Side-chain changes in a minibinder against a Bradyrhizobium aminotransferase-fold enzyme

The target, a pyridoxal phosphate-dependent enzyme of the aminotransferase class I/II fold, possibly a single domain: MLTGDQSFVGETVATYRARRDRTLARINAIPGLSCRPPDGAFYLYVNCAGLIGRMTLAGTRLESDSDVVMHLLEAAGVAVVQGTAYGLSPFFRASIATSQSALDEGTDRIARAVAELR

The starting binder, 74 residues long: SLDFDDPDGVFVFPAPDSGLFNLEITERRIKRFVSVFSEAFGDESPEDVDEMEEDAKEIIKLLRKYYKRRLAAQ

In silico complex, binder last:
């Protein structure tokens, strides 16, 4: 039996940590969002309190993290998990186990969807 | 765009206004991604796999709600 390749798993985790750190910085640059550094490599827990009470272009008021999450899906095409689902409001949880190009595109889309709020 | 063999995950989806949104295809892509993630990290990071599986369930619920809202708006 060949020894498992533990260095491959370690390199993969380190790669995801670099993606996490870049995406964290980009999220924190979006007005109305903030995010503390997480312990793990695969998720961001984003505070969206700064968006609560704002209005979409269609006239919908965002009254909860669930409303924020639906706005991000509808306006940005980005799927994240509302904090209500895991007992931490007003937050959303974003999986970042994806390519850097997808993370950059998703973050750019979030920024535009937030910028259109009134 | 993401395909089923691409590990690019659940963070980026087709734009909501495309009219080409296909819920069944998107759910299969999400489930495929979770399977690949679990294979890669299941021994080293079982807690991360558990959280990813829970997130996939919640994202599928959100996509179903979004799809119903799109149909109701037509």
């Amino acid at each position: 039996m060949l020894t498992g390749d533990q260095s491959f798993v370690g390199e993969t985790v380190a790669t995801y940590r670099a993606r996490r750190d870049r995406t964290l910085a980009r999220i924190n640059a979006i007005p109305g969002l903030s995010c503390r550094p997480p312990d793990g490599a695969f998720y961001l827990y984003v505070n969206c309190a700064g968006l609560i009470g704002r209005m979409t272009l269609a006239g919908t008021r965002l009254e909860s993290d669930s409303d924020v999450v639906m706005h991000l899906l509808e306006a940005a095409g980005v799927a994240v998990v509302q904090g209500t689902a895991y007992g931490l409001s007003p937050f959303f949880r974003a999986s970042i186990a994806t390519s850097q190009s997808a993370l950059d595109e998703g973050t750019d889309r979030i920024a535009r969807a937030v910028a259109e709020l009134r | 765009s993401l395909d089923f063999d691409d590990p690019d995950g659940v963070f980026v989806f087709p734009a909501p206004d495309s009219g080409l949104f296909n819920l069944e295809i998107t759910e299969r892509r999400i489930k495929r991604f979770v399977s690949v993630f679990s294979e890669a990290f299941g021994d080293e990071s079982p807690e991360d796999v558990d959280e990813m599986e829970e997130d996939a369930k919640e994202i599928i619920k959100l996509l179903r709600k979004y799809y119903k809202r799109r149909l109701a708006a037509q």

The site on the target combines helices, strands and loops. Its hydrophobic surfaces lie around Tyr16 and Phe42, Val78 and Leu103, and Met70 and Leu73, with charges at Glu74 and Arg93. The binder meets it with an N-terminal loop and two helices. All structures and outcomes here are computed predictions, untested by experiment. Each variant changes the binder and is compared with the working design, the best up to that point.

The first variant has isoleucine in place of Ala15 and leucine in place of Asp48, and predicted binding is about level with the start. Ile15 brings an idle loop position against target Gly77 and Ala79. Leu48, in the second helix, still touches target Phe42 and Tyr43 but loses a hydrogen bond to the latter. Gains and losses may cancel, and the starting design stays.

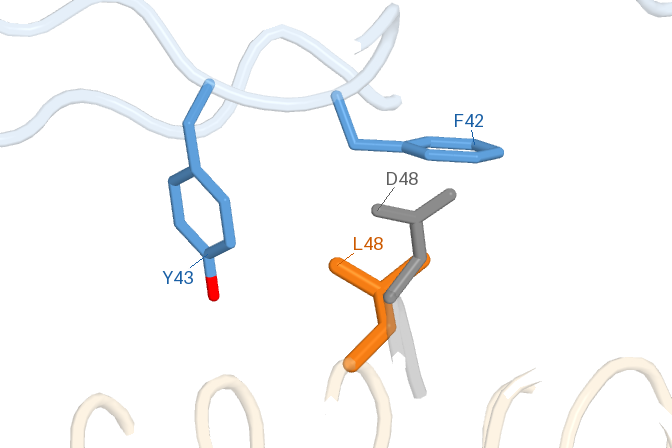
Leucine in place of Asp48 beside target Phe42 and Tyr43, with the old side chain gray, the new orange and the target blue. These views use one predicted model apiece and draw its polar contacts as dashes; the description keeps to bonds found in a majority of the models.

With glutamate in place of Val10, leucine in place of Pro14 and glutamate in place of Asp48, the predicted grip tightens greatly. Val10 only grazed the target, whereas Glu10 hydrogen bonds to target Thr98 and the Ser99 backbone. Leu14 rests on target Ala102 and Glu105, where proline had no steady contact. Glu48, one carbon longer than aspartate, reaches the backbone of target Ala41 and Phe42, plausibly accepting hydrogen bonds from its amides. The pose shifts, and binder Phe11 pairs backbones with target Ala97. No change can be credited alone, and all three enter the working design.

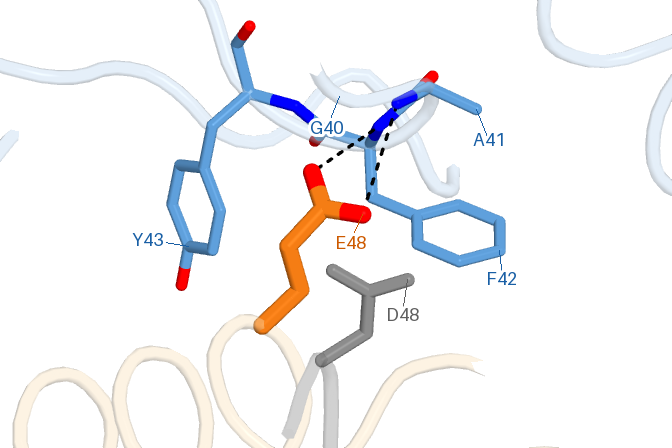
Glutamate in place of Asp48, with target Gly40, Ala41, Phe42 and Tyr43.

Glutamine in place of Ala15 and methionine in place of Phe41 give a much lower expected affinity. Ala15 lay against target Gly77 and paired backbones with it, but Gln15 merely brushes target Arg109. In the first helix, Phe41 spanned target Thr12, Tyr16 and Phe42, while Met41 keeps only Phe42. A flexible chain probably covers this patch less well than a broad ring.

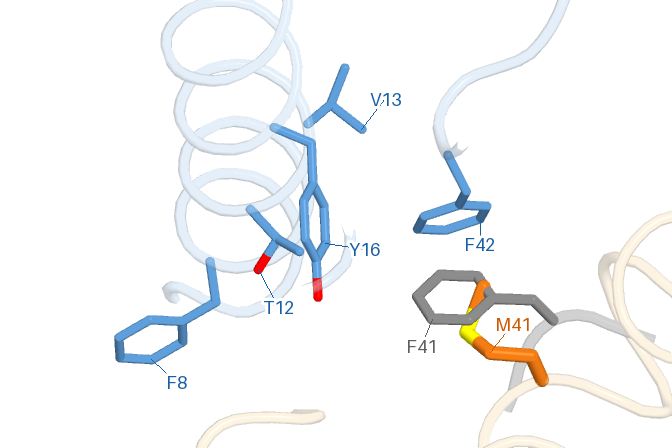
Methionine in place of Phe41, with target Thr12, Tyr16 and Phe42.

Tyrosine in place of Phe37, leucine in place of Phe41 and isoleucine in place of Tyr66 leave the working design far ahead in predicted binding. Tyr37 adds contacts with target Tyr16 and Ala97, and Ile66 with target Met70. Leu41, however, gives up target Thr12 and Tyr16, as methionine did, and the binder's loop loses its bonds to target Ala97 and Ser99. The added packing apparently does not compensate.

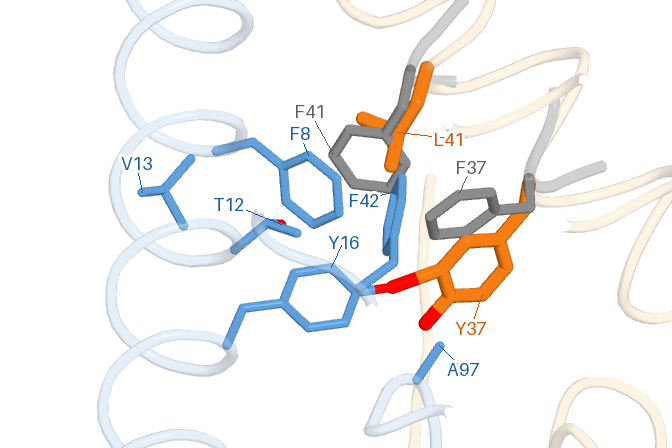
Leucine in place of Phe41 and tyrosine in place of Phe37, with target Thr12, Tyr16, Phe42 and Ala97.

With arginine in place of Glu48 and histidine in place of Asp55, the modelled grip loosens. Arg48 still touches target Phe42 but loses the backbone bonds, as expected of a side chain that donates rather than accepts them. His55 hydrogen bonds to target Arg93, but lacks the aspartate's salt bridge to it and its bond to target Tyr43. Both positions appear to suit acids.

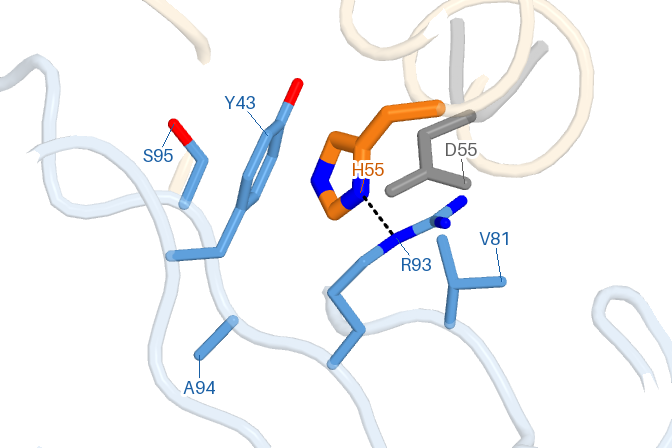
Histidine in place of Asp55, with target Tyr43, Val81, Arg93 and Ser95.

Tyrosine in place of Glu10, with valines in place of Phe41 and Met52, seemingly lowers affinity a great deal in the prediction. Tyr10 forfeits the bonds to target Thr98 and Ser99, and Val41, probably too short, has no steady contact. Val52 retains methionine's contacts with target Tyr43, so the other two changes are the likelier causes.

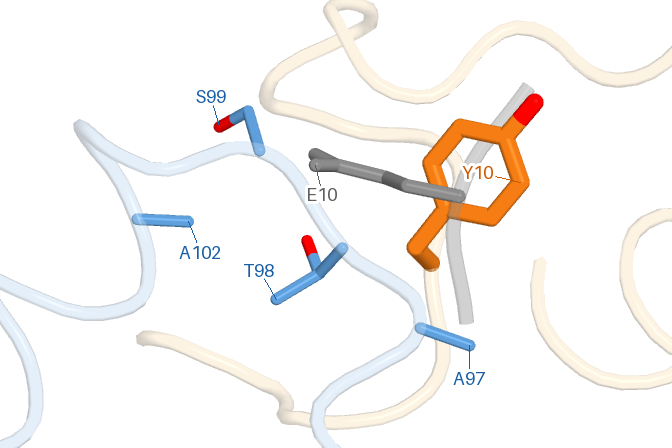
Tyrosine in place of Glu10, with target Ala97, Thr98 and Ser99.

For tyrosine in place of Leu14 and phenylalanine in place of Tyr66, predicted binding strongly favors the working design. Tyr14 leaves target Ala102 and Glu105 for Arg109, the pose shifts, and the loop's bonds to target Ala97 and Ser99 disappear. Phe66 keeps target Leu73 and Glu74 and adds Met70, so suspicion falls mainly on the bulky ring in the loop.

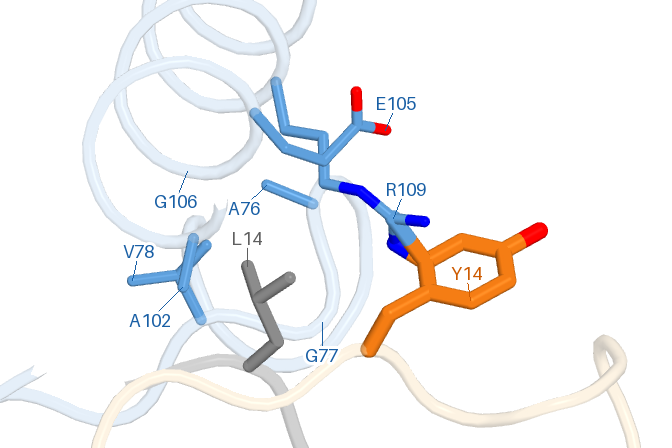
Tyrosine in place of Leu14, with target Ala102, Glu105 and Arg109.

The computed grip loosens sharply with glycine in place of Ser1, methionine in place of Phe11 and isoleucine in place of Phe13. Ser1's contact with target Phe8 goes, as do Phe11's with target Ser95 and Ala97. Phe13 sat among target Val78, Val80, Leu103 and Gly106 and paired backbones with target Ala79, whereas Ile13 only skims target Gly77. The two rings probably seat the loop, a job that hydrophobicity alone does not seem to do.

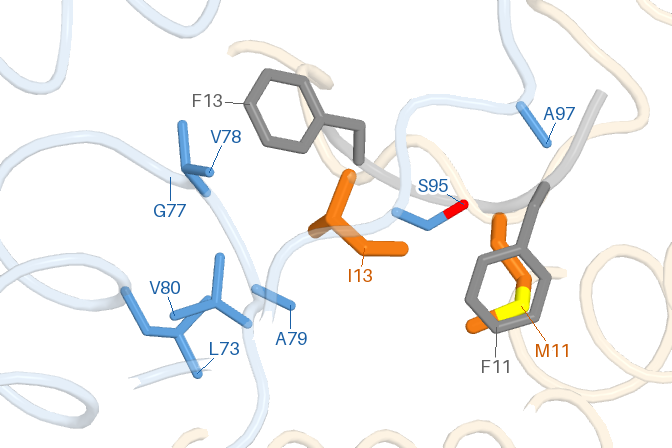
Isoleucine in place of Phe13 and methionine in place of Phe11, with target Val78, Ala79, Val80, Ser95 and Ala97.

Glycine in place of Phe11, glutamate in place of Asp43 and aspartate in place of Glu48 make the expected affinity far lower. Gly11 loses both packing and backbone pairing at target Ala97. Asp48 keeps the charge but no longer bonds to the backbone of target Ala41 and Phe42, suggesting that length matters. Binder position 43 has no steady contact in either form.

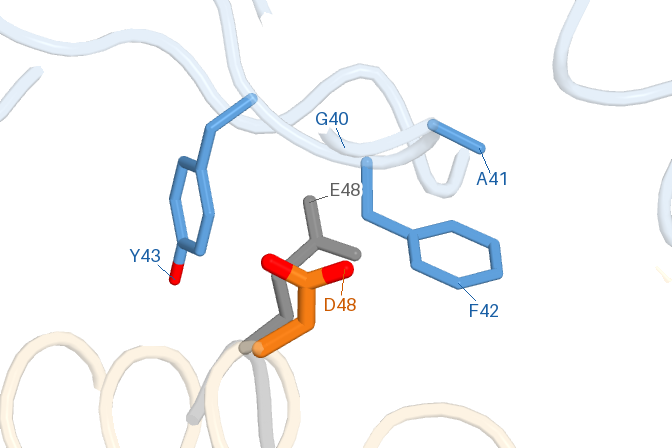
Aspartate in place of Glu48, with target Gly40, Ala41, Phe42 and Tyr43.

With tryptophan in place of Phe33 and leucine in place of Met52, the working design has a large predicted advantage. Trp33 touches target Ala97 just as phenylalanine did. Leu52 keeps its backbone's bond to target Tyr43 but stops packing on it. These small local differences hardly explain the result, although the loop again loses its bonds to target Ala97 and Ser99.

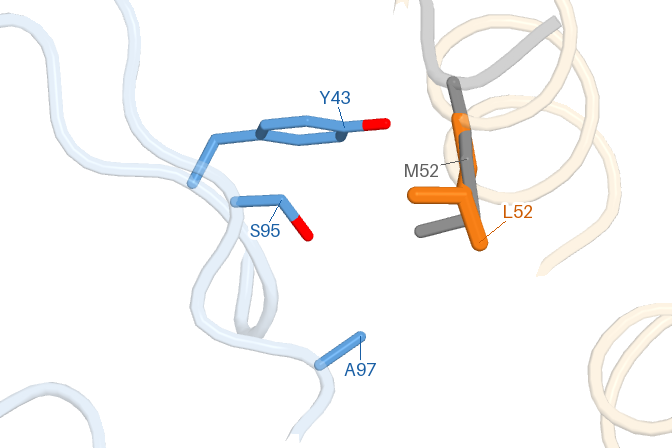
Leucine in place of Met52, with target Tyr43, Ser95 and Ala97.

Lysine in place of Ile59 and histidine in place of Arg69 greatly weaken the modelled grip. Ile59 lay on target Ala79 and Val81, while Lys59 keeps only Val81 and brings a charge to a nonpolar surface. His69, shorter and mostly neutral, loses arginine's salt bridge with target Glu74. Either could be costly, and binder Glu10 also releases target Thr98 and Ser99.

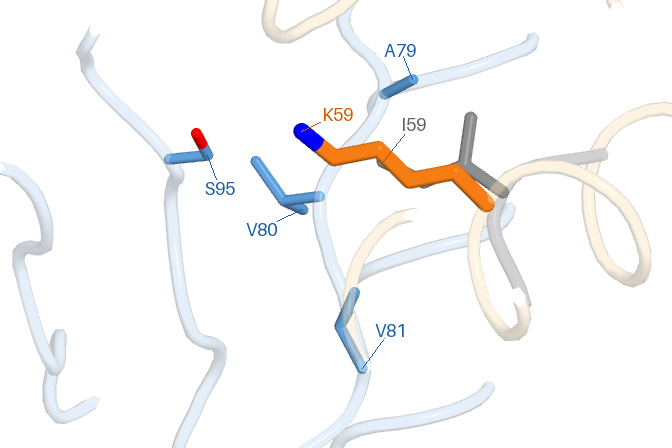
Lysine in place of Ile59, with target Ala79, Val80 and Val81.

With leucine in place of Phe4 and glutamine in place of Glu10, predicted affinity is higher. Leu4 surrenders most of the ring's contact with target Tyr16, Arg19 and Ala97. Gln10 preserves the bonds to target Thr98 and Ser99 and also packs on Ser99, so this position seems to need hydrogen bonding rather than charge. Binder Glu48 and Glu51 gain contact with target Tyr43 and Tyr45, respectively. The contacts do not settle the source of the gain, and both changes join the working design.

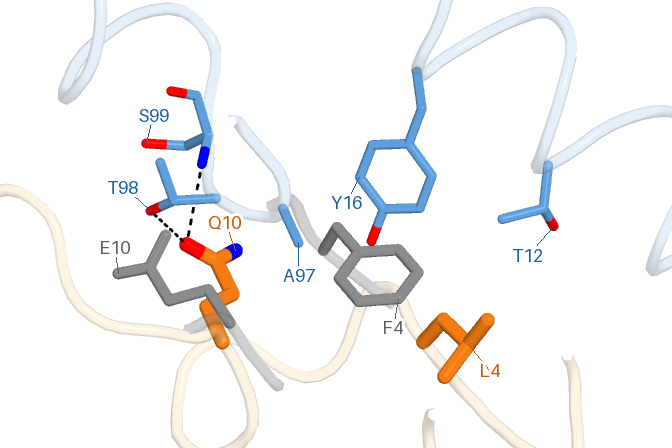
Leucine in place of Phe4 and glutamine in place of Glu10, with the old binder laid onto the new pose beside target Tyr16, Ala97, Thr98 and Ser99.

Tyrosine in place of Phe37 and aspartate in place of Glu58 put the variant far behind in computed binding. Tyr37 touches target Phe42 as before. Glu58 lay along target Val81, Gln82 and Ala85 and hydrogen bonded to Gln82, but Asp58 scarcely reaches that surface. The shortening may be responsible, though Tyr37 has now appeared in two weaker variants and is not cleared.

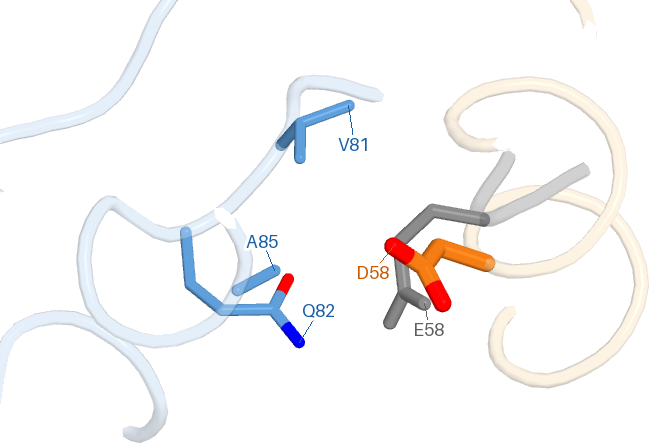
Aspartate in place of Glu58, with target Val81, Gln82 and Ala85.

The predicted grip loosens with arginine in place of Lys65 and lysine in place of Tyr66. Arg65 keeps the contact with target Met70. Lys66 touches target Leu73 but loses Glu74, despite its complementary charge. The tyrosine ring probably covers this helix surface better.

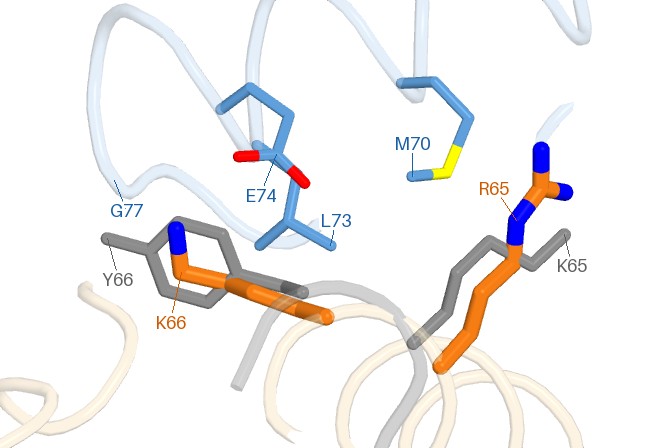
Lysine in place of Tyr66 and arginine in place of Lys65, with target Met70, Leu73 and Glu74.

Glycine in place of Phe11, glutamate in place of Leu14 and aspartate in place of Glu48 give a far lower expected affinity. The variant has no reliable pose, so its contacts cannot be read. The original residues held target Ala97, Glu105 and the Gly40 to Tyr43 stretch, and disturbing these together may leave too little to position the binder.

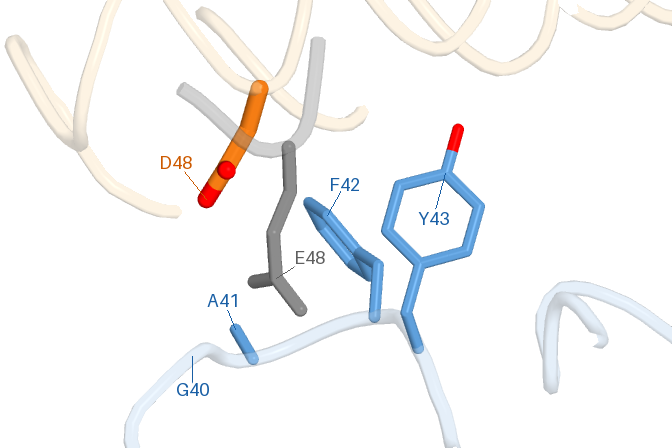
Aspartate in place of Glu48, with target Gly40, Ala41, Phe42 and Tyr43.

With alanine in place of Glu54 and phenylalanine in place of Leu62, predicted binding is heavily in the working design's favor. Ala54 loses a salt bridge with target Arg93. Phe62 extends from target Val69 to Met70 and Gln82, but binder Phe13 and Glu48 each lose some packing. The missing charge, crowding by the ring, or both may be responsible.

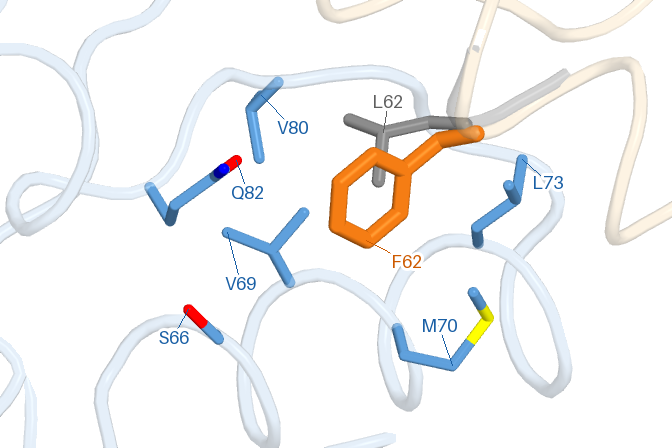
Phenylalanine in place of Leu62, with target Val69, Met70 and Gln82.

The best design overall carries Leu4, Gln10, Leu14 and Glu48. It has a confidently modelled interface and is predicted to bind far better than the start: SLDLDDPDGQFVFLAPDSGLFNLEITERRIKRFVSVFSEAFGDESPEEVDEMEEDAKEIIKLLRKYYKRRLAAQ

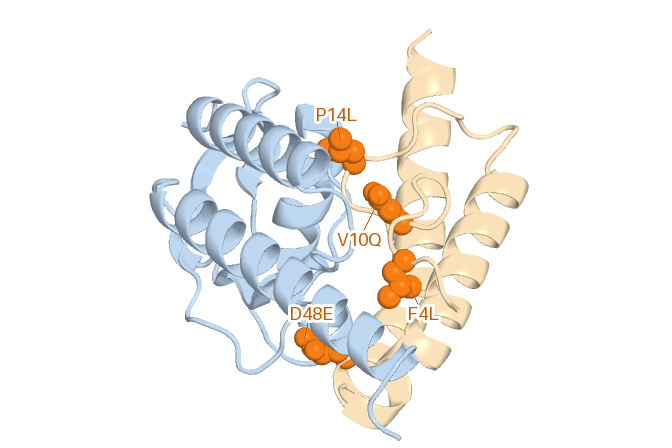
The final complex, with the target pale blue, the binder pale orange and side chains that differ from the start as orange spheres.

Although no change was tested alone, the predictions favor a well-seated binder loop. This means glutamine or glutamate at 10 for target Thr98 and Ser99, phenylalanines at 11 and 13 for target Ala97 and the Val78 and Leu103 pocket, leucine at 14, and alanine at 15 against target Gly77. Many weaker variants lose this loop's hydrogen bonds even when changed elsewhere.

In the binder's helices, they favor phenylalanine at 41 over target Tyr16 and Phe42, glutamate at 48 for the target backbone at Ala41 to Tyr43, acids at 51, 54 and 55 around target Arg93, and glutamate at 58 for target Gln82. Ile59, Leu62 and Tyr66 supply packing, and Arg69 pairs with target Glu74. The predictions argue against replacing the rings at 11, 13 and 41, shortening the glutamates at 48 and 58, putting lysine at 59 or 66, and adding bulk merely to gain contact.